Nanobody substitutions against a ClpS core domain protein

The target is an adaptor protein ClpS core domain-containing protein from a marine metagenome, possibly a single domain of it: MEIVIETPQIQDPKRHVKVRPKIKKPNLFAVILVNDNFTTMEFVIYILKTIFEKSDEEAMAIMLNVHQKGKGTAGVYPFQIAEQKAYETKMAAQANEYPLQVELDEIDT

The starting binder is a nanobody, numbered sequentially along its chain: QVQLQESGGGLVQTGGSLRLSCKASGRRLIFFTMAWSRQAPGKQREFVASIWSVLDETYYSGSVKGRFTVSRDNAKETVYLQMNDLKPEDSAVYYCAASGALGGGDDPEEYSYWGRGTQVTVSS

Here is the predicted structure of the unmutated complex.
């Protein structure tokens, strides 16, 4: 632990080292759906509305991004929530024999 | 589960126009990519055009681009193929096809549902 020495001069080029409590904001993670040629549009809309709680309009927009851009963000959450929703999506896809892939991307904040 | 019925085929002179229709039943058209393919005698079935169900995102084979326009009316559960500047090489049986898959587009093997076809004959 360094001792901080305060000088009486205002214009000191020497930097002061402060001990601050670490304020850690939780990193957010995007849950990303990946395009494929076998998972149906109806299934993607279903999971977006149920697992990710999207409106009809939002689910449609995300599905369009998956089709058009190859990937689309289903939602952004703290890690534990993002991981749970990705898991639920993979399980639902597997139960319906769809190859839908799900990725998690950390978002710097 | 999706049933497809084409109509609007017939005989037309070179340079003429036809509009084909494909009526879908059994399921809602809005969740399907719709495509037109064609097959001339002695040839393999070839892709003509497709339209992605939610957007009017369209794709065309090189041989028809600029002459053909695919469109749809989701309220009528119908897809159209407007064929202009027709050539004898456009003569074929035209098939409507549907796929519910999120991706894909121009591969006939991606389509699970097919109509019976409608004949188009372009005379010289």
């Amino acid at each position: 632990m360094e001792i901080v020495i305060e000088t009486p001069q205002i214009q000191d080029p020497k930097r002061h080292v402060k001990v601050r409590p670490k304020i850690k904001k939780p990193n957010l993670f995007a849950v990303i759906l990946v395009n494929d040629n076998f998972t149906t549009m109806e299934f993607v809309i279903y999971i977006l509305k149920t697992i990710f709680e999207k409106s009809d309009e939002e689910a449609m927009a995300i599905m369009l991004n998956v089709h058009q851009k190859g990937k689309g963000t289903a939602g952004v959450y703290p890690f534990q929530i993002a991981e749970q929703k990705a898991y639920e999506t993979k399980m639902a896809a597997q139960a319906n024999e769809y190859p839908l892939q799900v990725e998690l991307d950390e978002i710097d904040t | 589960q999706v049933q497809l019925q084409e109509s609007g085929g017939g005989l037309v002179q070179t340079g003429g126009s036809l509009r084909l229709s494909c009526k879908a039943s059994g399921r809602r058209l809005i969740f399907f990519t719709m495509a037109w393919s064609r097959q001339a005698p002695g040839k393999q079935r070839e892709f003509v055009a497709s339209i992605w169900s939610v957007l009017d995102e369209t794709y065309y084979s090189g041989s028809v681009k600029g002459r053909f326009t695919v469109s749809r009316d989701n309220a009528k559960e119908t897809v159209y193929l407007q064929m202009n500047d027709l050539k004898p090489e456009d003569s074929a049986v035209y098939y409507c096809a549907a796929s519910g898959a999120l991706g894909g587009g121009d591969d006939p093997e991606e389509y699970s549902y097919w109509g019976r076809g409608t004949q188009v004959t372009v005379s010289s």

All structures and changes in binding described here are computed, not measured.

1. Binder Glu110, in CDR3, hydrogen-bonds to target Asn37. Does Glu110 to Asn move predicted binding up, down, or leave it flat? Result: Flat, so the starting design remains the incumbent. Asn110 only grazes target Asn37 and Phe38, and binder Trp52, Val54 and Gly103 also lose contacts. The Glu110 hydrogen bond seems dispensable.

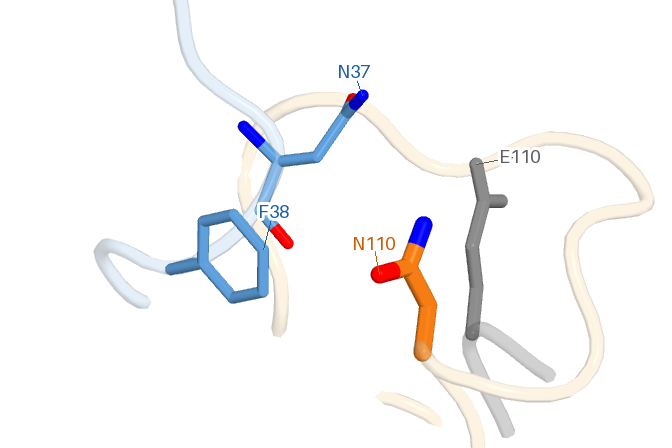
Glu110 to Asn near target Asn37 and Phe38, with the old side chain gray, the new one orange and target residues blue. In every panel, a dashed line is a polar contact in that particular model; the text goes by what most predictions agree on, which may be fewer bonds.

2. Binder Trp52, in CDR2, lies against target Met41, Met63, Leu64 and His67, and hydrogen-bonds to His67. How does Trp52 to Leu alter recognition? Result: Predicted recognition worsens, and Trp52 stays. The variant cannot be placed reliably. Leucine probably covers too little of this largely hydrophobic helical surface.

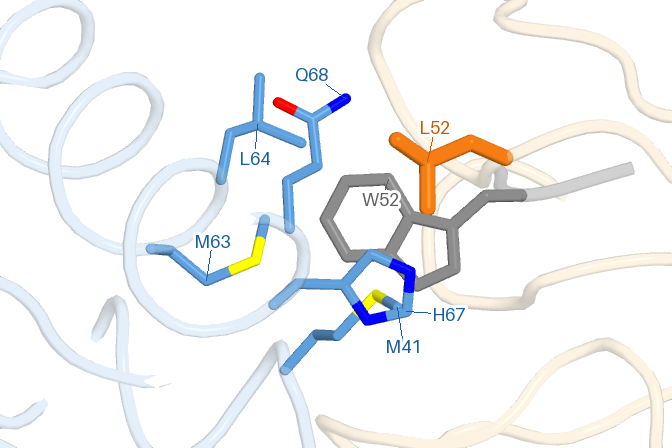
Trp52 to Leu, with target Met41, Met63, Leu64, His67 and Gln68.

3. The backbone of binder Gly103, in CDR3, hydrogen-bonds to target Asn35 and Asp36. Would Gly103 to Asn make a stronger or weaker candidate? Result: Neither; it is predicted to be about equivalent, and Gly103 stays. Asn103 holds no consistent contact, while binder Val54 loses target Leu64 and binder Leu102 loses target Val66. The contacts do not explain why these losses cost so little.

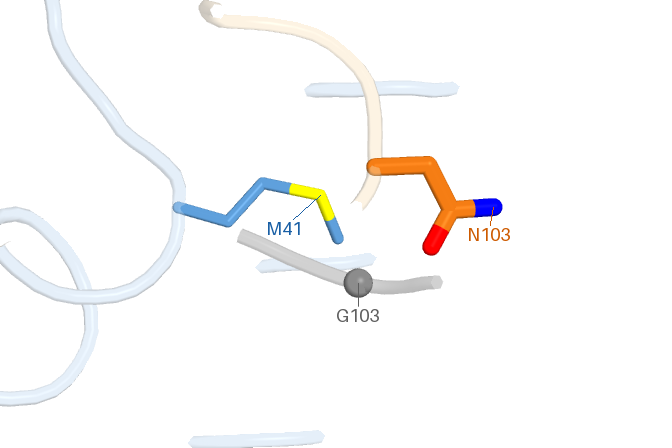
Gly103 to Asn with target Met41, the old binder superimposed on the new pose.

4. Binder Phe31, in CDR1, touches target Glu42 and Met60. In CDR3, Leu102 touches target Asn35, Met63 and Val66 and makes backbone hydrogen bonds to Thr39 and His67, while Pro108 has no regular partner. How would Phe31 to Leu, Leu102 to Ile and Pro108 to Glu together change engagement? Result: They greatly weaken predicted engagement, and none is kept. No dependable pose emerges, and this variant cannot single out a cause.

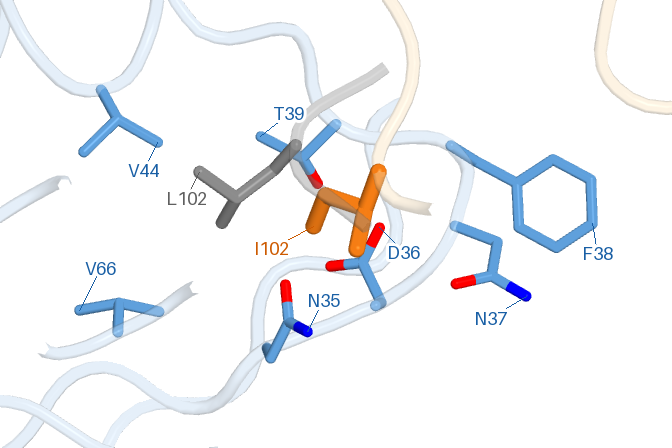
Leu102 to Ile superimposed on the earlier design's pose, with target Asn35 through Thr39, Val44 and Val66.

5. Binder Val54, in CDR2, touches target Met60 and Leu64; Phe31 meets target Glu42 and Met60, and Glu110 bonds to target Asn37. Do Phe31 to Leu, Val54 to Pro and Glu110 to Asn together give the target a stronger partner? Result: Yes, a stronger predicted partner, and the new incumbent carries all three. Leu31 touches target Glu42, Pro54 meets Met41, and Asn110 brushes Phe38. Since Asn110 alone was neutral, the gain probably involves Leu31, Pro54 or both; proline may steady the loop.

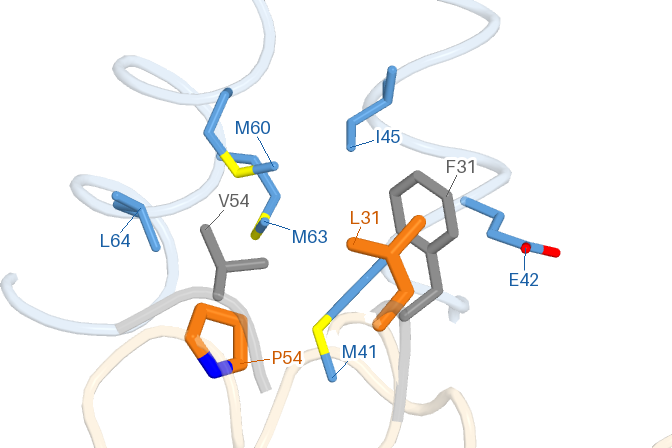
Phe31 to Leu and Val54 to Pro, with target Met41, Glu42, Ile45, Met60, Met63 and Leu64.

6. Binder Gly105, in CDR3, has no lasting contact with the target. Up, down, or flat: how does Gly105 to Arg affect predicted binding? Result: Up, and Arg105 joins the incumbent. It has no lasting contact either, so the contacts leave the gain unexplained. Replacing glycine may restrain this flexible loop.

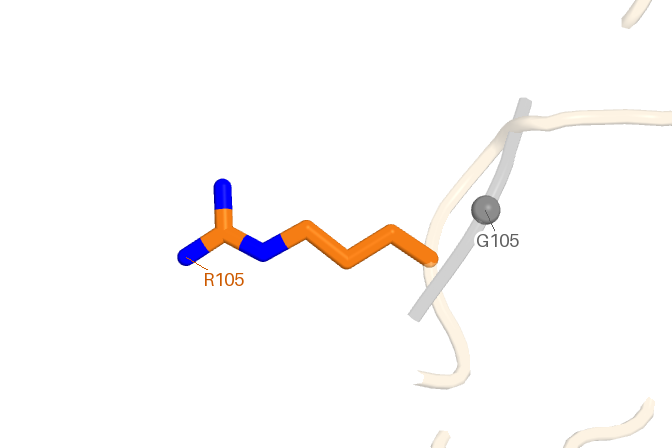
Gly105 to Arg, with no target residue near enough to draw.

7. Binder Gly100, in CDR3, shares a backbone-to-backbone hydrogen bond with target Met41. How does Gly100 to Val alter recognition? Result: Predicted recognition worsens sharply, and Gly100 stays. Valine retains the bond and adds contact with target Thr40. A branched side chain may crowd the close approach of the backbones or strain the loop.

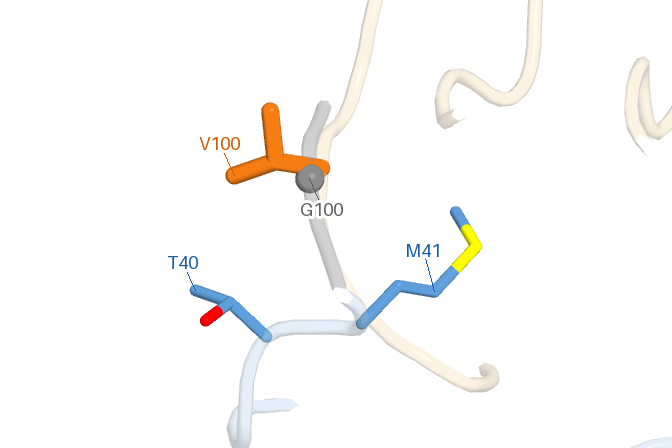
Gly100 to Val, with target Thr40 and Met41.

8. In the incumbent, binder Leu31 now rests against target Met41, Glu42 and Ile45. Would Leu31 to Ser make a stronger or weaker candidate? Result: Much weaker, by prediction, so Leu31 stays. Serine scarcely reaches Met41, and a new hydrogen bond from binder Glu57 to target Gln68 does not compensate. This patch appears to need a sizeable hydrophobic side chain.

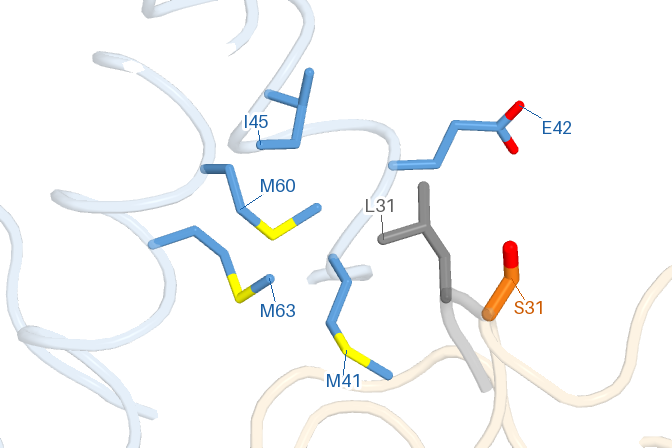
Leu31 to Ser, with target Met41, Glu42, Ile45, Met60 and Met63.

9. Binder Pro54 now sits against target Met41 and Met63. How would Pro54 to Trp change engagement? Result: It greatly weakens predicted engagement, and Pro54 stays. The binding pose becomes uncertain. A site that accepts valine and proline is probably too tight for tryptophan.

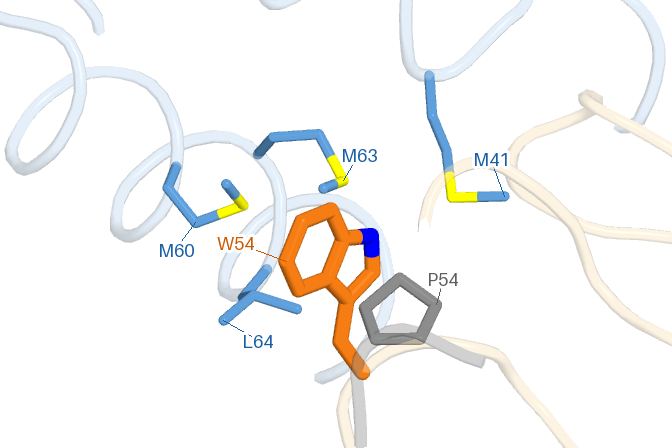
Pro54 to Trp, with target Met41, Met60, Met63 and Leu64.

10. Binder Leu55, in CDR2, touches target Leu64 and Gln68. In CDR3, Gly100 bonds to the target's Met41 backbone and Ala101 touches its Phe38. Do Leu55 to Thr, Gly100 to Phe and Ala101 to Ile together make a stronger partner? Result: No, a far weaker predicted one, and all are dropped. Thr55 only skims Leu64, Phe100 keeps the backbone bond, and Ile101 touches Asn37 and Phe38. Binder Pro54 trades target Met41 for Met60, Leu102 gains target Val44, and Glu57 loses its hydrogen bond to target His67. Lost hydrophobic contact and a crowded CDR3 could both contribute.

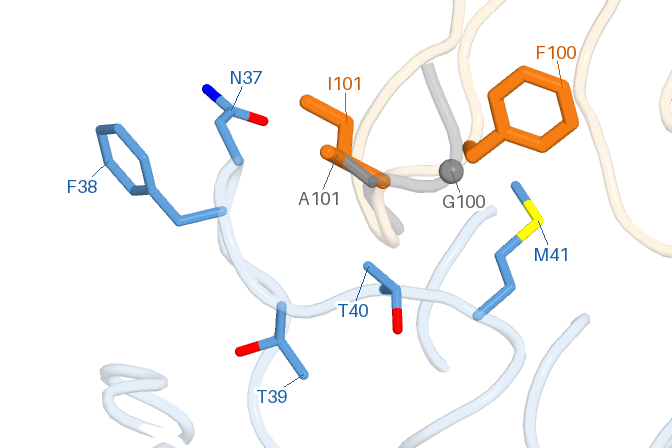
Ala101 to Ile and Gly100 to Phe, with target Asn37 through Met41.

11. Binder Leu55 covers target Leu64 and Gln68. Does Leu55 to Ser alone send predicted binding up, down, or leave it flat? Result: Far down, and Leu55 stays. No trustworthy pose is found. Small, polar serine probably leaves Leu64 uncovered, much as threonine did.

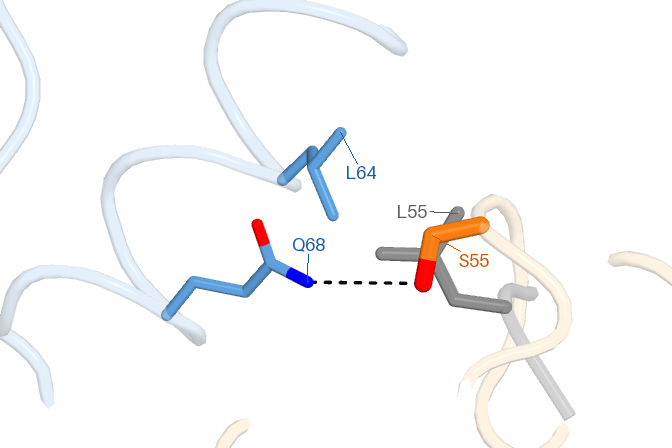
Leu55 to Ser, with target Leu64 and Gln68.

12. At the same contact with target Leu64 and Gln68, how does binder Leu55 to Trp alter recognition? Result: Predicted recognition worsens greatly, and Leu55 stays. Again the pose is unresolved. With smaller and larger replacements both faring poorly, the site seems to select for leucine's size and shape as well as its hydrophobicity.

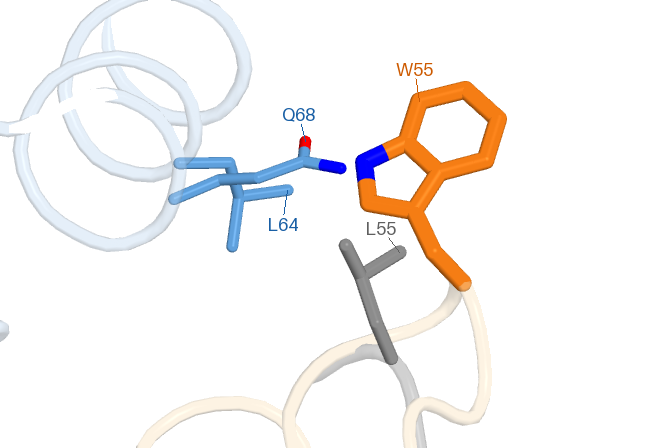
Leu55 to Trp, with target Leu64 and Gln68.

13. Binder Leu102 now touches target Asn35, Met41, Met63 and Val66, with backbone hydrogen bonds to Thr39 and His67. Would Leu102 to Ile make a stronger or weaker candidate? Result: Stronger, the prediction suggests, and Ile102 enters the incumbent. It keeps those bonds, gives up Asn35 and adds side-chain contact with Val44 and His67. Its branching probably fits the hydrophobic pocket better. With Leu31 and Ile102 both accepted, Pro108 to Glu becomes the suspect in variant 4, though it was never tested alone and the background differed.

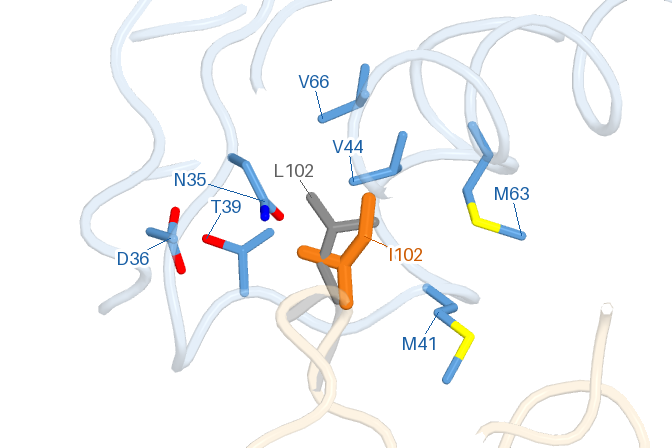
Leu102 to Ile, with target Asn35, Asp36, Thr39, Met41, Val44, Met63 and Val66.

14. Binder Arg105 now leans on target Asn37. How would Arg105 to His change engagement? Result: It leaves predicted engagement about unchanged, and Arg105 stays. Histidine makes only glancing contact with Asn37. Neither arginine's reach nor its full positive charge seems essential, which fits the idea that replacing glycine was what helped.

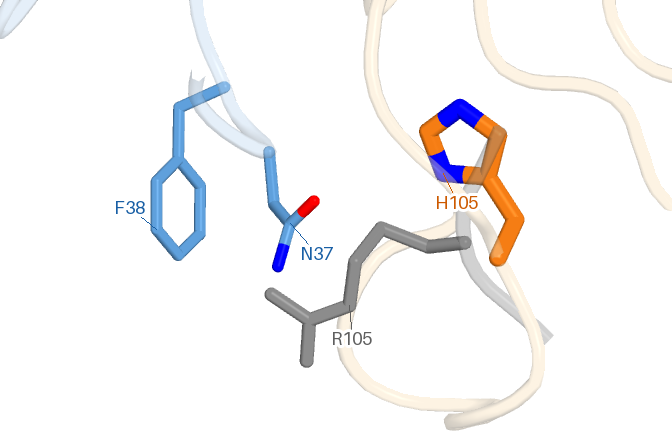
Arg105 to His, with target Asn37 and Phe38.

15. Binder Phe32, in CDR1, just brushes target Met41. Does Phe32 to Tyr give the target a stronger partner? Result: No, a weaker predicted one, and Phe32 stays. Tyrosine brushes Met41 too, so the contacts offer no explanation. Its hydroxyl may disturb the binder's own loop packing.

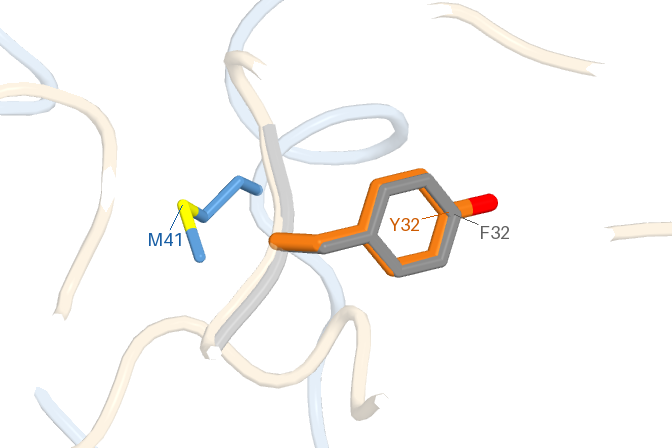
Phe32 to Tyr, with target Met41.

16. Binder Ala101 touches target Phe38. Up, down, or flat: how does Ala101 to Leu affect predicted binding? Result: Far down, and Ala101 stays. Leucine keeps Phe38 and adds Thr40, while binder Ile102 gains packing against target Thr39. Despite the added contact, the bulk probably strains CDR3 against the target loop, as isoleucine may have in variant 10.

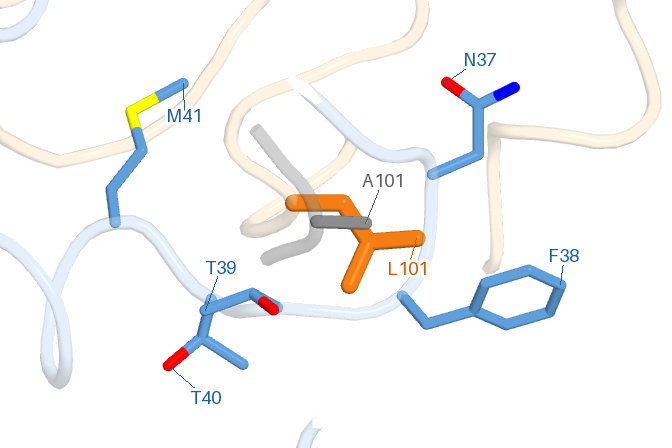
Ala101 to Leu, with target Asn37 through Met41.

The best design overall is variant 13, carrying Phe31 to Leu, Val54 to Pro, Leu102 to Ile, Gly105 to Arg and Glu110 to Asn. Its predicted binding is far better than the starting design's, and its interface is modelled with confidence.

Its sequence is: QVQLQESGGGLVQTGGSLRLSCKASGRRLILFTMAWSRQAPGKQREFVASIWSPLDETYYSGSVKGRFTVSRDNAKETVYLQMNDLKPEDSAVYYCAASGAIGGRDDPENYSYWGRGTQVTVSS

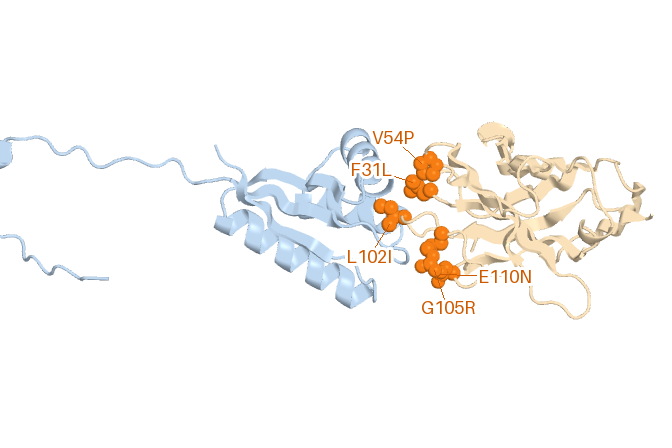
The whole final complex, with the target pale blue, the binder pale orange and the side chains that differ from the start as orange spheres.

What does this target want from a binder? The predictions favor closely fitted hydrophobic side chains on its helices. Binder Ile102 fills the pocket around target Met41, Val44, Met63, Val66 and His67, with broad, aromatic Trp52 alongside. Compact Pro54 meets the target methionines, Leu55 covers target Leu64, and Leu31 covers target Met41 and Ile45. Binder Arg27 forms a salt bridge with target Glu42, and Glu57 hydrogen-bonds to target His67, though neither was varied.

Along the target loop leading into Met41, the predictions favor backbone hydrogen bonds from CDR3, with glycine at binder position 100 and alanine at 101. Position 105 does well with arginine or histidine, and 103 and 110 tolerate asparagine. They disfavor added bulk at 54, 100 and 101, tryptophan at 55, small polar residues at 31 and 55, leucine at 52 and tyrosine at 32.